A helix-borne arginine is the only basic residue in the otherwise largely acidic and nonpolar site examined here, on an Asp23/Gls24 family envelope stress response protein from Microbacterium. The binder is a nanobody, and both chains are numbered sequentially. Nothing is tested at the bench: all structures and binding effects come from a model.

Target: MSTPLTSTGLSPIVRGVAGVTDAYSPRPALTQVADMATAALRGAAVPPPEVVVETAGDVVSVSTRIAVDRAASAADVARGVADALLDQLPDGATVSVDVGRIS

Starting nanobody: EVQLAESGGGLVEPGGSLRLSCAASGRTYSIESMGWGRQAPGKQRELVATISIDGNTKYVDSVKGRFTISRDNAKNTVYLQMNSLKPEDTAVYYCNANPRLRPNVWRKSWGQGTQVTVSS

Modelled complex:
């Protein structure tokens, strides 16, 4: 099964991992504000991507920020997200998972 | 960088057994998940079995009951005991690890592979 390497294709994978209660953009807050302002000036209401996919040459990097269930281990949930994302990615890819909230 | 060294492949008759080993070495915070994938001729690589640092295992349906994954955390070594081998198990078997490079960053790493051939 081929999953698109885009925020839209990868976001369901992140949200499907046990213990994840929410996902949101890994980008810095000021970057998110600038992106939203630019989209608004163009008449688009596009929310910040929950999963950022970057490709520099042959190196693929994926990042996301998650909220974790208070009953779950944040470290285990983050590892689960990383493993699930890496299953979709080529050899040598990296995944960055920040835990922004425990709820 | 983490280096993965596989061994234990070979030629075996149907119904036979092989034990694969893979040692991980190099600089890393930890190796949380280790596993095995395989790539048959003309096909894409598929994950076969994984084992977490806590000992939790997962297997693809086609090998359940025949293959057993285990690991030695002190040696950062993962093993795959393959029993009741079938011709369709013929593939290059690759060791996989997702080393933790930083507290919140992981990398997908694969070894060079070891050939397993099951033929009468």
């Amino acid at each position: 099964m081929s999953t698109p390497l885009t925020s839209t294709g990868l976001s369901p994978i992140v949200r499907g991992v046990a213990g994840v209660t929410d996902a949101y953009s890994p980008r810095p807050a000021l970057t998110q504000v600038a992106d939203m302002a630019t989209a608004a000036l163009r008449g688009a209401a596009v929310p910040p991507p929950e999963v950022v996919v970057e490709t520099a040459g042959d190196v693929v990097s994926v990042s996301t920020r998650i909220a974790v269930d208070r009953a779950a281990s944040a470290a285990d949930v983050a590892r689960g997200v990383a493993d699930a994302l890496l299953d979709q990615l080529p050899d040598g890819a990296t995944v960055s998972v920040d835990v922004g909230r425990i709820s | 960088e983490v280096q993965l060294a596989e061994s234990g492949g070979g030629l075996v008759e149907p119904g036979g057994s092989l034990r694969l080993s893979c040692a991980a070495s190099g600089r890393t915070y930890s190796i949380e998940s280790m596993g095995w994938g395989r790539q048959a001729p003309g096909k894409q690589r598929e994950l076969v079995a994984t084992i977490s640092i806590d000992g939790n295992t997962k297997y693809v349906d086609s090998v359940k009951g025949r293959f057993t994954i285990s690991r030695d955390n002190a040696k950062n070594t993962v093993y795959l005991q393959m029993n009741s081998l079938k011709p369709e198990d013929t593939a290059v078997y690759y060791c996989n690890a997702n080393p933790r490079l930083r507290p919140n960053v992981w990398r997908k790493s694969w070894g060079q592979g070891t050939q397993v051939t099951v033929s009468s």

The binder's CDR3 pairs backbone to backbone with the target strand from Gly92 to Val97, while CDR1 and CDR2 reach that arginine, Arg79, on the neighbouring helix. Each step mutates the baseline, the best design so far, initially the starting nanobody. Mutated residues are the binder's, and their contact partners are the target's.

Step 1 is Lys108Arg. The lysine lies against Leu86 and the Leu89 to Asp91 loop, hydrogen bonds to the Leu86 backbone, and pairs with Gly92 and Ala93. The mutation is predicted to diminish binding. No reliable pose emerges; since the charge is conserved, the broader guanidinium group may be the difficulty.

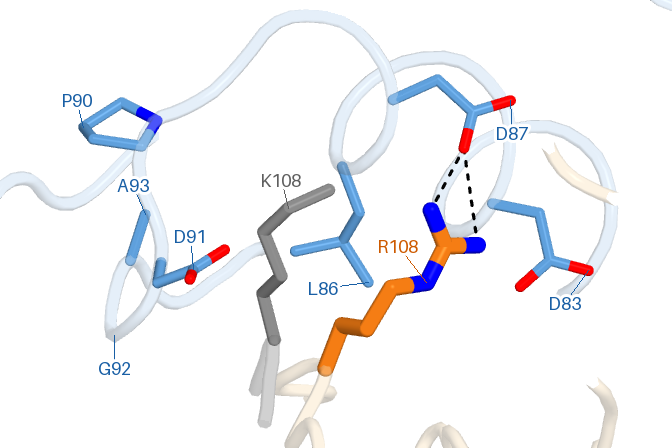
Lys108Arg near Leu86 and Asp91, with the old side chain gray, the new one orange and target residues blue. Throughout, dashed lines are the polar contacts of just the one model drawn; only those that persist from model to model count as bonds in the text.

Step 2 combines Asn104Gly, Trp106Tyr and Lys108Ala. Asn104 hydrogen bonds to Ser96 and Asp98 and pairs with Val97, while Trp106 rests against Ala78, Arg79, Ala82 and Val97 and pairs with Val95. The set is expected to hurt greatly. Its placement is uncertain, and any of these smaller side chains could be responsible.

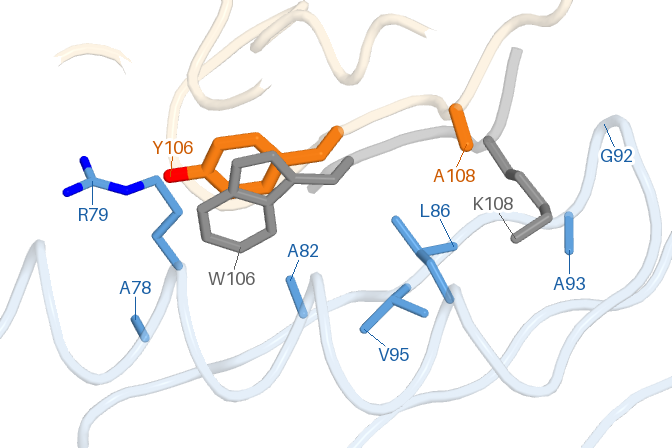
Lys108Ala and Trp106Tyr, overlaid on the baseline pose, near Arg79, Ala82 and Leu86.

Step 3 introduces Val105Glu, Trp106Ile and Lys108Phe; the valine touches Ser96, next to the tryptophan that spans helix and strand. Predicted binding diminishes sharply. The model cannot settle on a complex, perhaps because isoleucine covers less surface or glutamate adds charge near an acidic site.

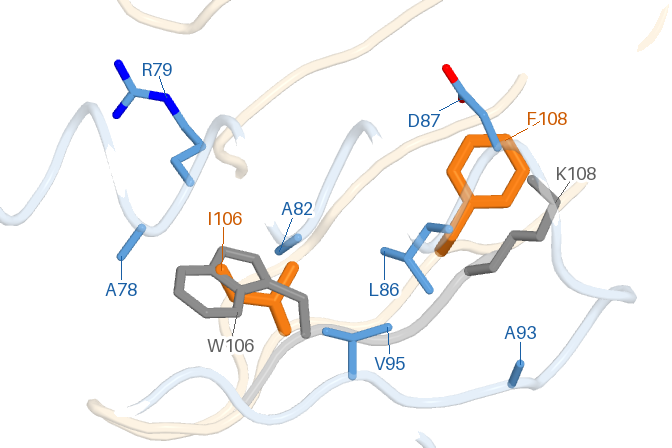
Lys108Phe and Trp106Ile, overlaid on the baseline pose, near Ala82, Leu86 and Val95.

Step 4 makes Asn98Ser, Asn104Gly and Arg107Leu. Asn98 hydrogen bonds to Asp83 and touches Leu86, and Arg107 lies over Gly92 and Thr94. Together they are expected to hurt badly. No dependable pose results, and losses on the helix cannot be separated from those on the strand.

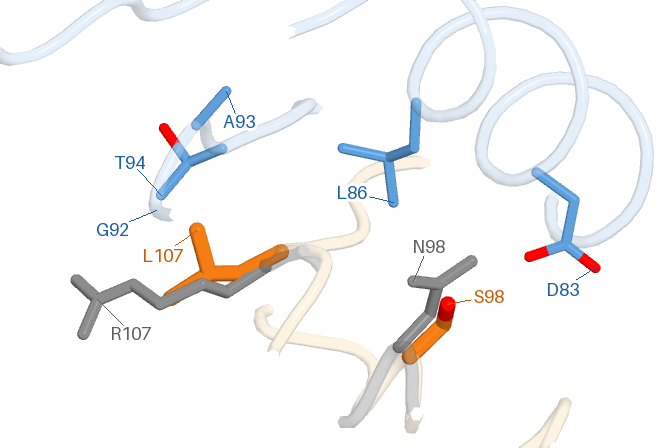
Arg107Leu and Asn98Ser, overlaid on the baseline pose, near Asp83, Leu86 and Thr94.

Step 5 is Ser33Arg, in CDR1, where the serine only grazes Asp83. It is predicted to boost binding strongly and joins the baseline. Arg33 lies along Asp83 and forms a salt bridge with Asp87. Its length and positive charge probably suit these aspartates, which sit one helical turn apart.

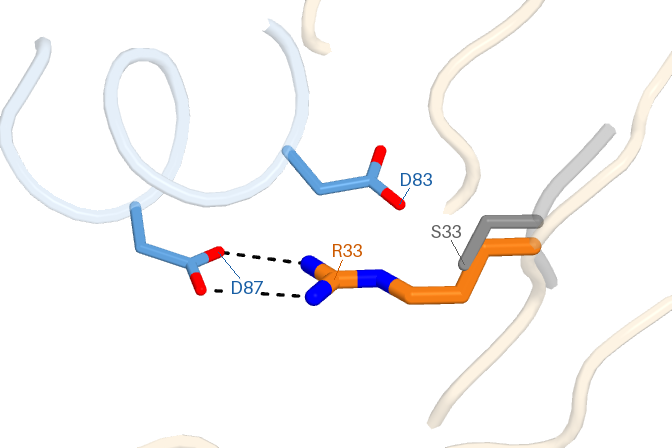
Ser33Arg beside Asp83 and Asp87.

Step 6 brings Asn98Lys, Asn104Leu and Lys108Phe, replacing side chains that hydrogen bond to Asp83, to Ser96 and Asp98, and to the backbone of Leu86 and now Leu89. A large drop in binding is predicted. The pose is unresolved, so a positive charge near Asp83 is apparently not enough to offset these changes.

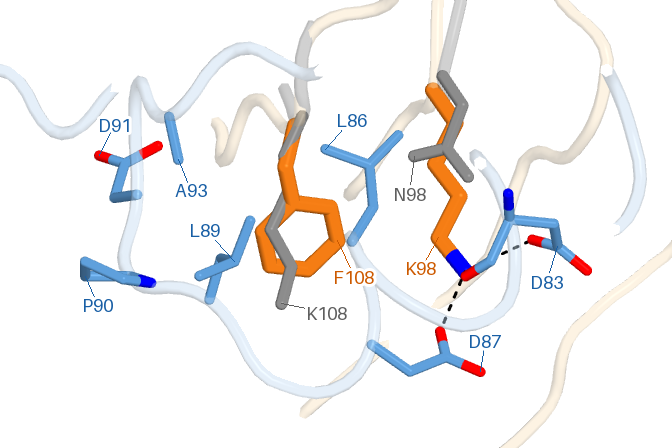
Lys108Phe and Asn98Lys near Asp83, Leu86 and Asp87.

Step 7 makes Arg33Leu, Val105Gln and Arg107Pro, at the contacts with Asp87, Ser96, and Gly92 and Thr94, respectively. This combination is expected to hurt severely, and it yields no trustworthy complex. Leucine cannot keep the salt bridge, and proline may distort the paired strand.

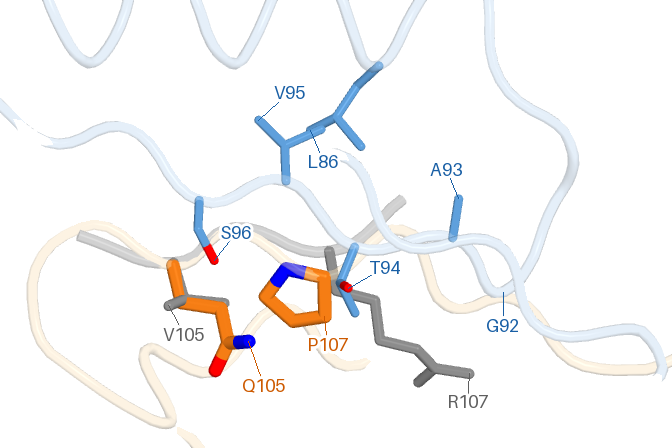
Arg107Pro and Val105Gln near Gly92, Thr94 and Ser96.

Step 8 applies Trp106Gln, Arg107Gly and Lys108Thr to the stretch running along Gly92 to Val95. These are predicted to diminish binding heavily. With no credible pose to inspect, lost aromatic packing and a more flexible backbone are only plausible causes.

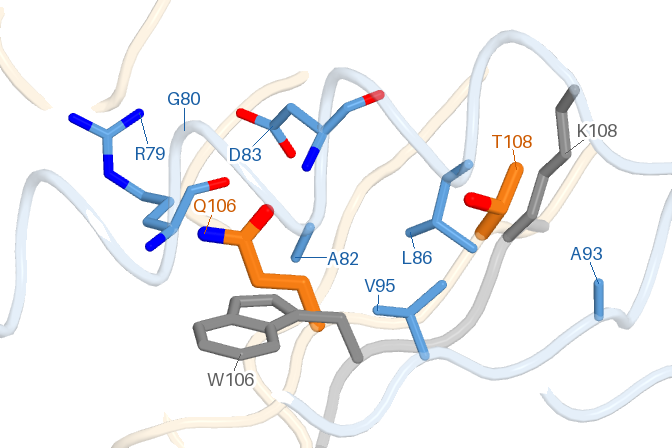
Trp106Gln and Lys108Thr, overlaid on the baseline pose, near Arg79, Ala82 and Leu86.

Step 9 alters the same stretch with Trp106Tyr, Arg107Gln and Lys108Arg. Again the set is expected to hurt greatly. The backbone pairing survives, Gln107 keeps its predecessor's contacts, and Arg108 gains a hydrogen bond to the Asp87 backbone but leaves Asp91. Tyr106 no longer reaches Ala78 or Val97, suggesting that its smaller ring underfills the space, although Arg108 may share the blame.

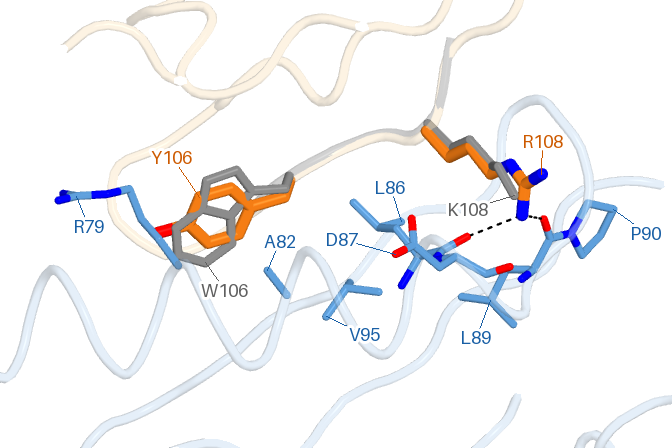
Lys108Arg and Trp106Tyr near Arg79, Ala82, Leu86 and Val95.

Step 10 tests Asn98Ser alone, at the contact with Asp83 and Leu86. Binding is predicted to diminish steeply. Serine only brushes those residues and appears too short to supply the amide's hydrogen bond, a loss that could also account for step 4.

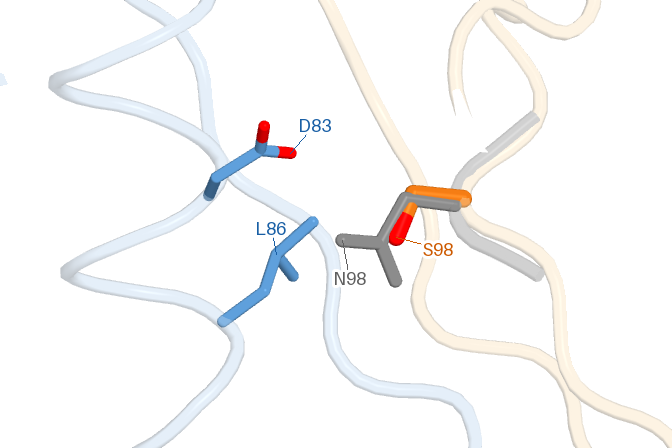
Asn98Ser beside Asp83 and Leu86.

Step 11 combines Asn104Gly, Val105Thr and Lys108Ala, whose original side chains meet Ser96 and Asp98, Ser96, and Leu86 and its adjoining loop. The set is expected to help, and all three mutations enter the baseline. Gly104 and Ala108 keep their backbone pairing, Ala108 still touches Leu86, and the Thr105 hydroxyl offers a hydrogen bond to Ser96. No single mutation can be credited, but the old side chains at 104 and 108 seem dispensable here. That casts suspicion on Trp106Tyr in step 2, though the background differs.

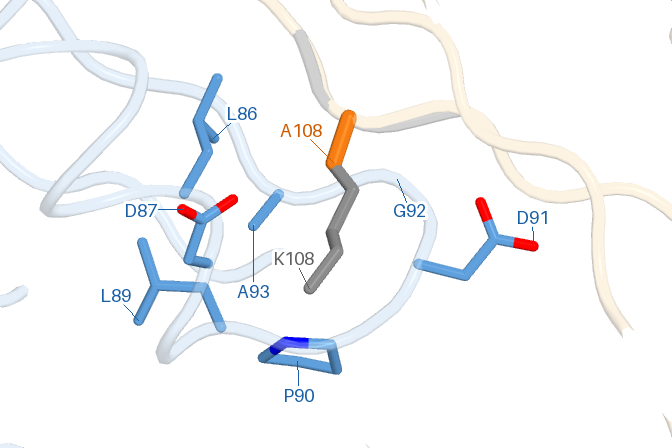
Lys108Ala near Leu86, Gly92 and Ala93.

Step 12 introduces Glu32Ala, Trp106Val and Arg107His. Glu32 forms a salt bridge with Arg79, which Trp106 also touches, and Arg107 covers Gly92 and Thr94. The mutations are predicted to diminish binding. The nanobody shifts to another pose, with Val106 against Leu86 and Val95 and the other new residues making only glancing contact. Releasing Arg79 may explain the shift.

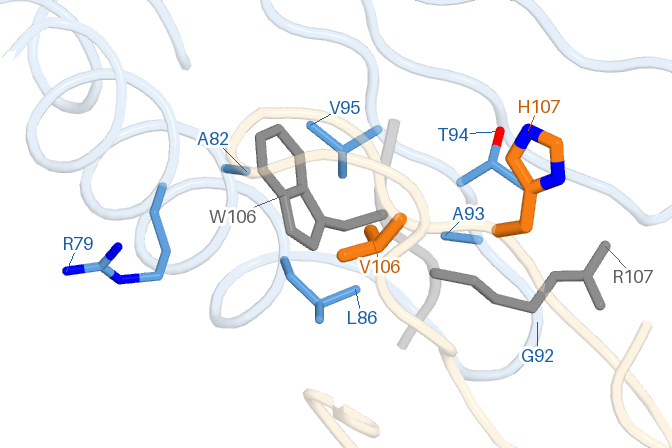
Trp106Val and Arg107His near Arg79, Leu86, Thr94 and Val95.

Step 13 is Ser109Arg, at a residue that just skims Asp91. Predicted binding is essentially unchanged, and the serine stays. Arg109 does form a salt bridge with Asp91, but an ion pair on a loop may be too exposed to contribute much.

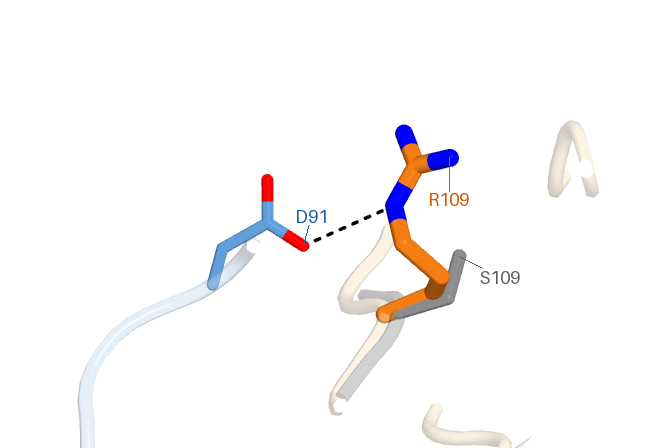
Ser109Arg beside Asp91.

Step 14 tests Trp106Leu alone, replacing the ring that contacts Ala78, Arg79, Ala82 and Val97. It is expected to hurt severely. No convincing pose remains, which suggests that hydrophobicity is insufficient without the broad, flat indole.

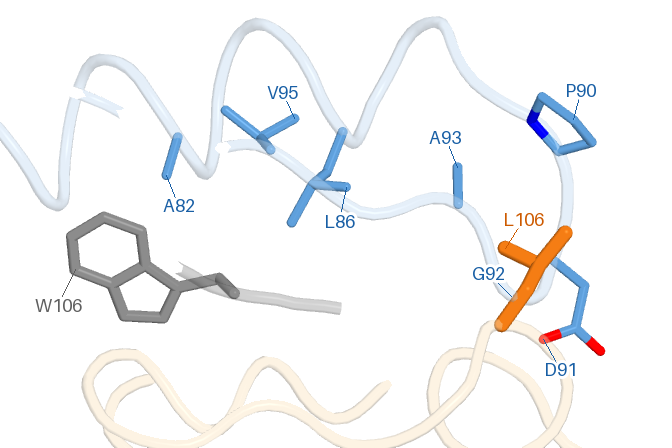
Trp106Leu, overlaid on the baseline pose, near Ala82, Leu86 and Val95.

Step 15 makes Leu101Val, Arg107Thr and Ser109Thr. Arg107 rests on Gly92 and Thr94, while Leu101 and Ser109 lightly touch Thr94 and Asp91. The predicted effect is about neutral, so the baseline stands. Val101 and Thr109 make no lasting contact, Thr107 hydrogen bonds to the Ala93 backbone, and the binder's framework Arg45 forms a salt bridge with Asp91. These gains may offset the lost backbone hydrogen bonds from binder Ala108 to Gly92 and Ala93 and from binder Trp110 to Asp91.

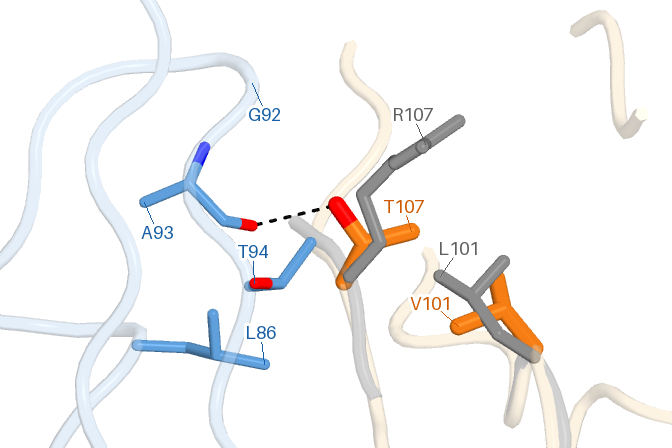
Arg107Thr and Leu101Val near Gly92, Ala93 and Thr94.

Step 16 is Asn98Phe, again at the contact with Asp83 and Leu86. The model predicts greatly diminished binding and finds no reliable placement. Phenylalanine cannot donate the hydrogen bond and may crowd the helix.

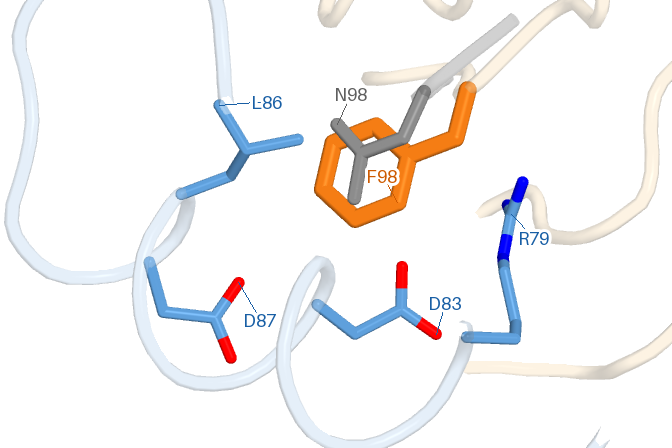
Asn98Phe, overlaid on the baseline pose, near Asp83 and Leu86.

Step 17 combines Arg33Tyr, Ala108His and Ser109His, at positions facing Asp83 and Asp87, Leu86, and Asp91. They are expected to hurt greatly. The pose is undetermined; the lost charge at 33 and added bulk at 108 are both possible causes.

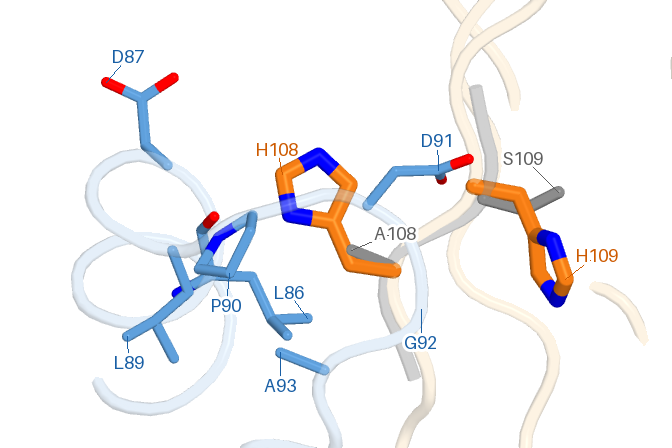
Ala108His and Ser109His near Leu86, Asp91 and Ala93.

The best design is the one from step 11, carrying Ser33Arg, Asn104Gly, Val105Thr and Lys108Ala. Its interface is modelled with confidence, and it is predicted to bind far better than the starting nanobody.

Final nanobody: EVQLAESGGGLVEPGGSLRLSCAASGRTYSIERMGWGRQAPGKQRELVATISIDGNTKYVDSVKGRFTISRDNAKNTVYLQMNSLKPEDTAVYYCNANPRLRPGTWRASWGQGTQVTVSS

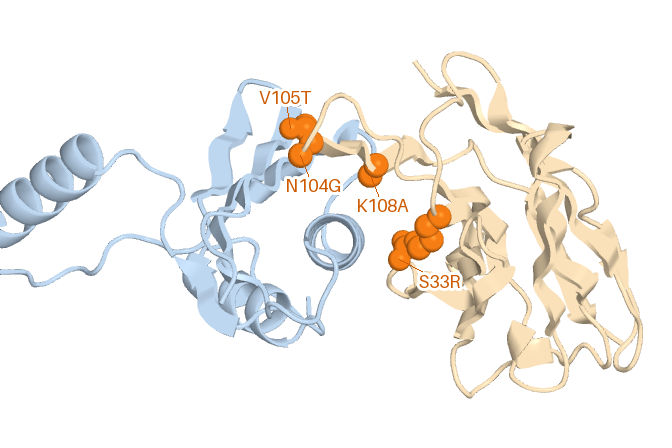
The final complex, with the target pale blue, the binder pale orange and side chains that differ from the start as orange spheres.

For this target, the predictions favor a CDR3 that pairs with the Gly92 to Val97 strand while gripping the adjacent helix. Single mutations most clearly support three binder positions: a large aromatic tryptophan at 106 against Ala78, Arg79, Ala82 and Val97, an asparagine amide at 98 for Asp83, and a long, positive arginine at 33 for Asp87. Glu32 complements the target's Arg79, though its contribution is not isolated. Along the strand, Gly104, Thr105 and Ala108 are favored as a set, while positions 101, 107 and 109 tolerate some change.

The predictions argue against shrinking Trp106, replacing Asn98 or placing arginine at 108. Less directly, they disfavor removing the charge at 33, or putting rings at 108 or proline at 107. An extra salt bridge to the target's Asp91 brings no predicted gain.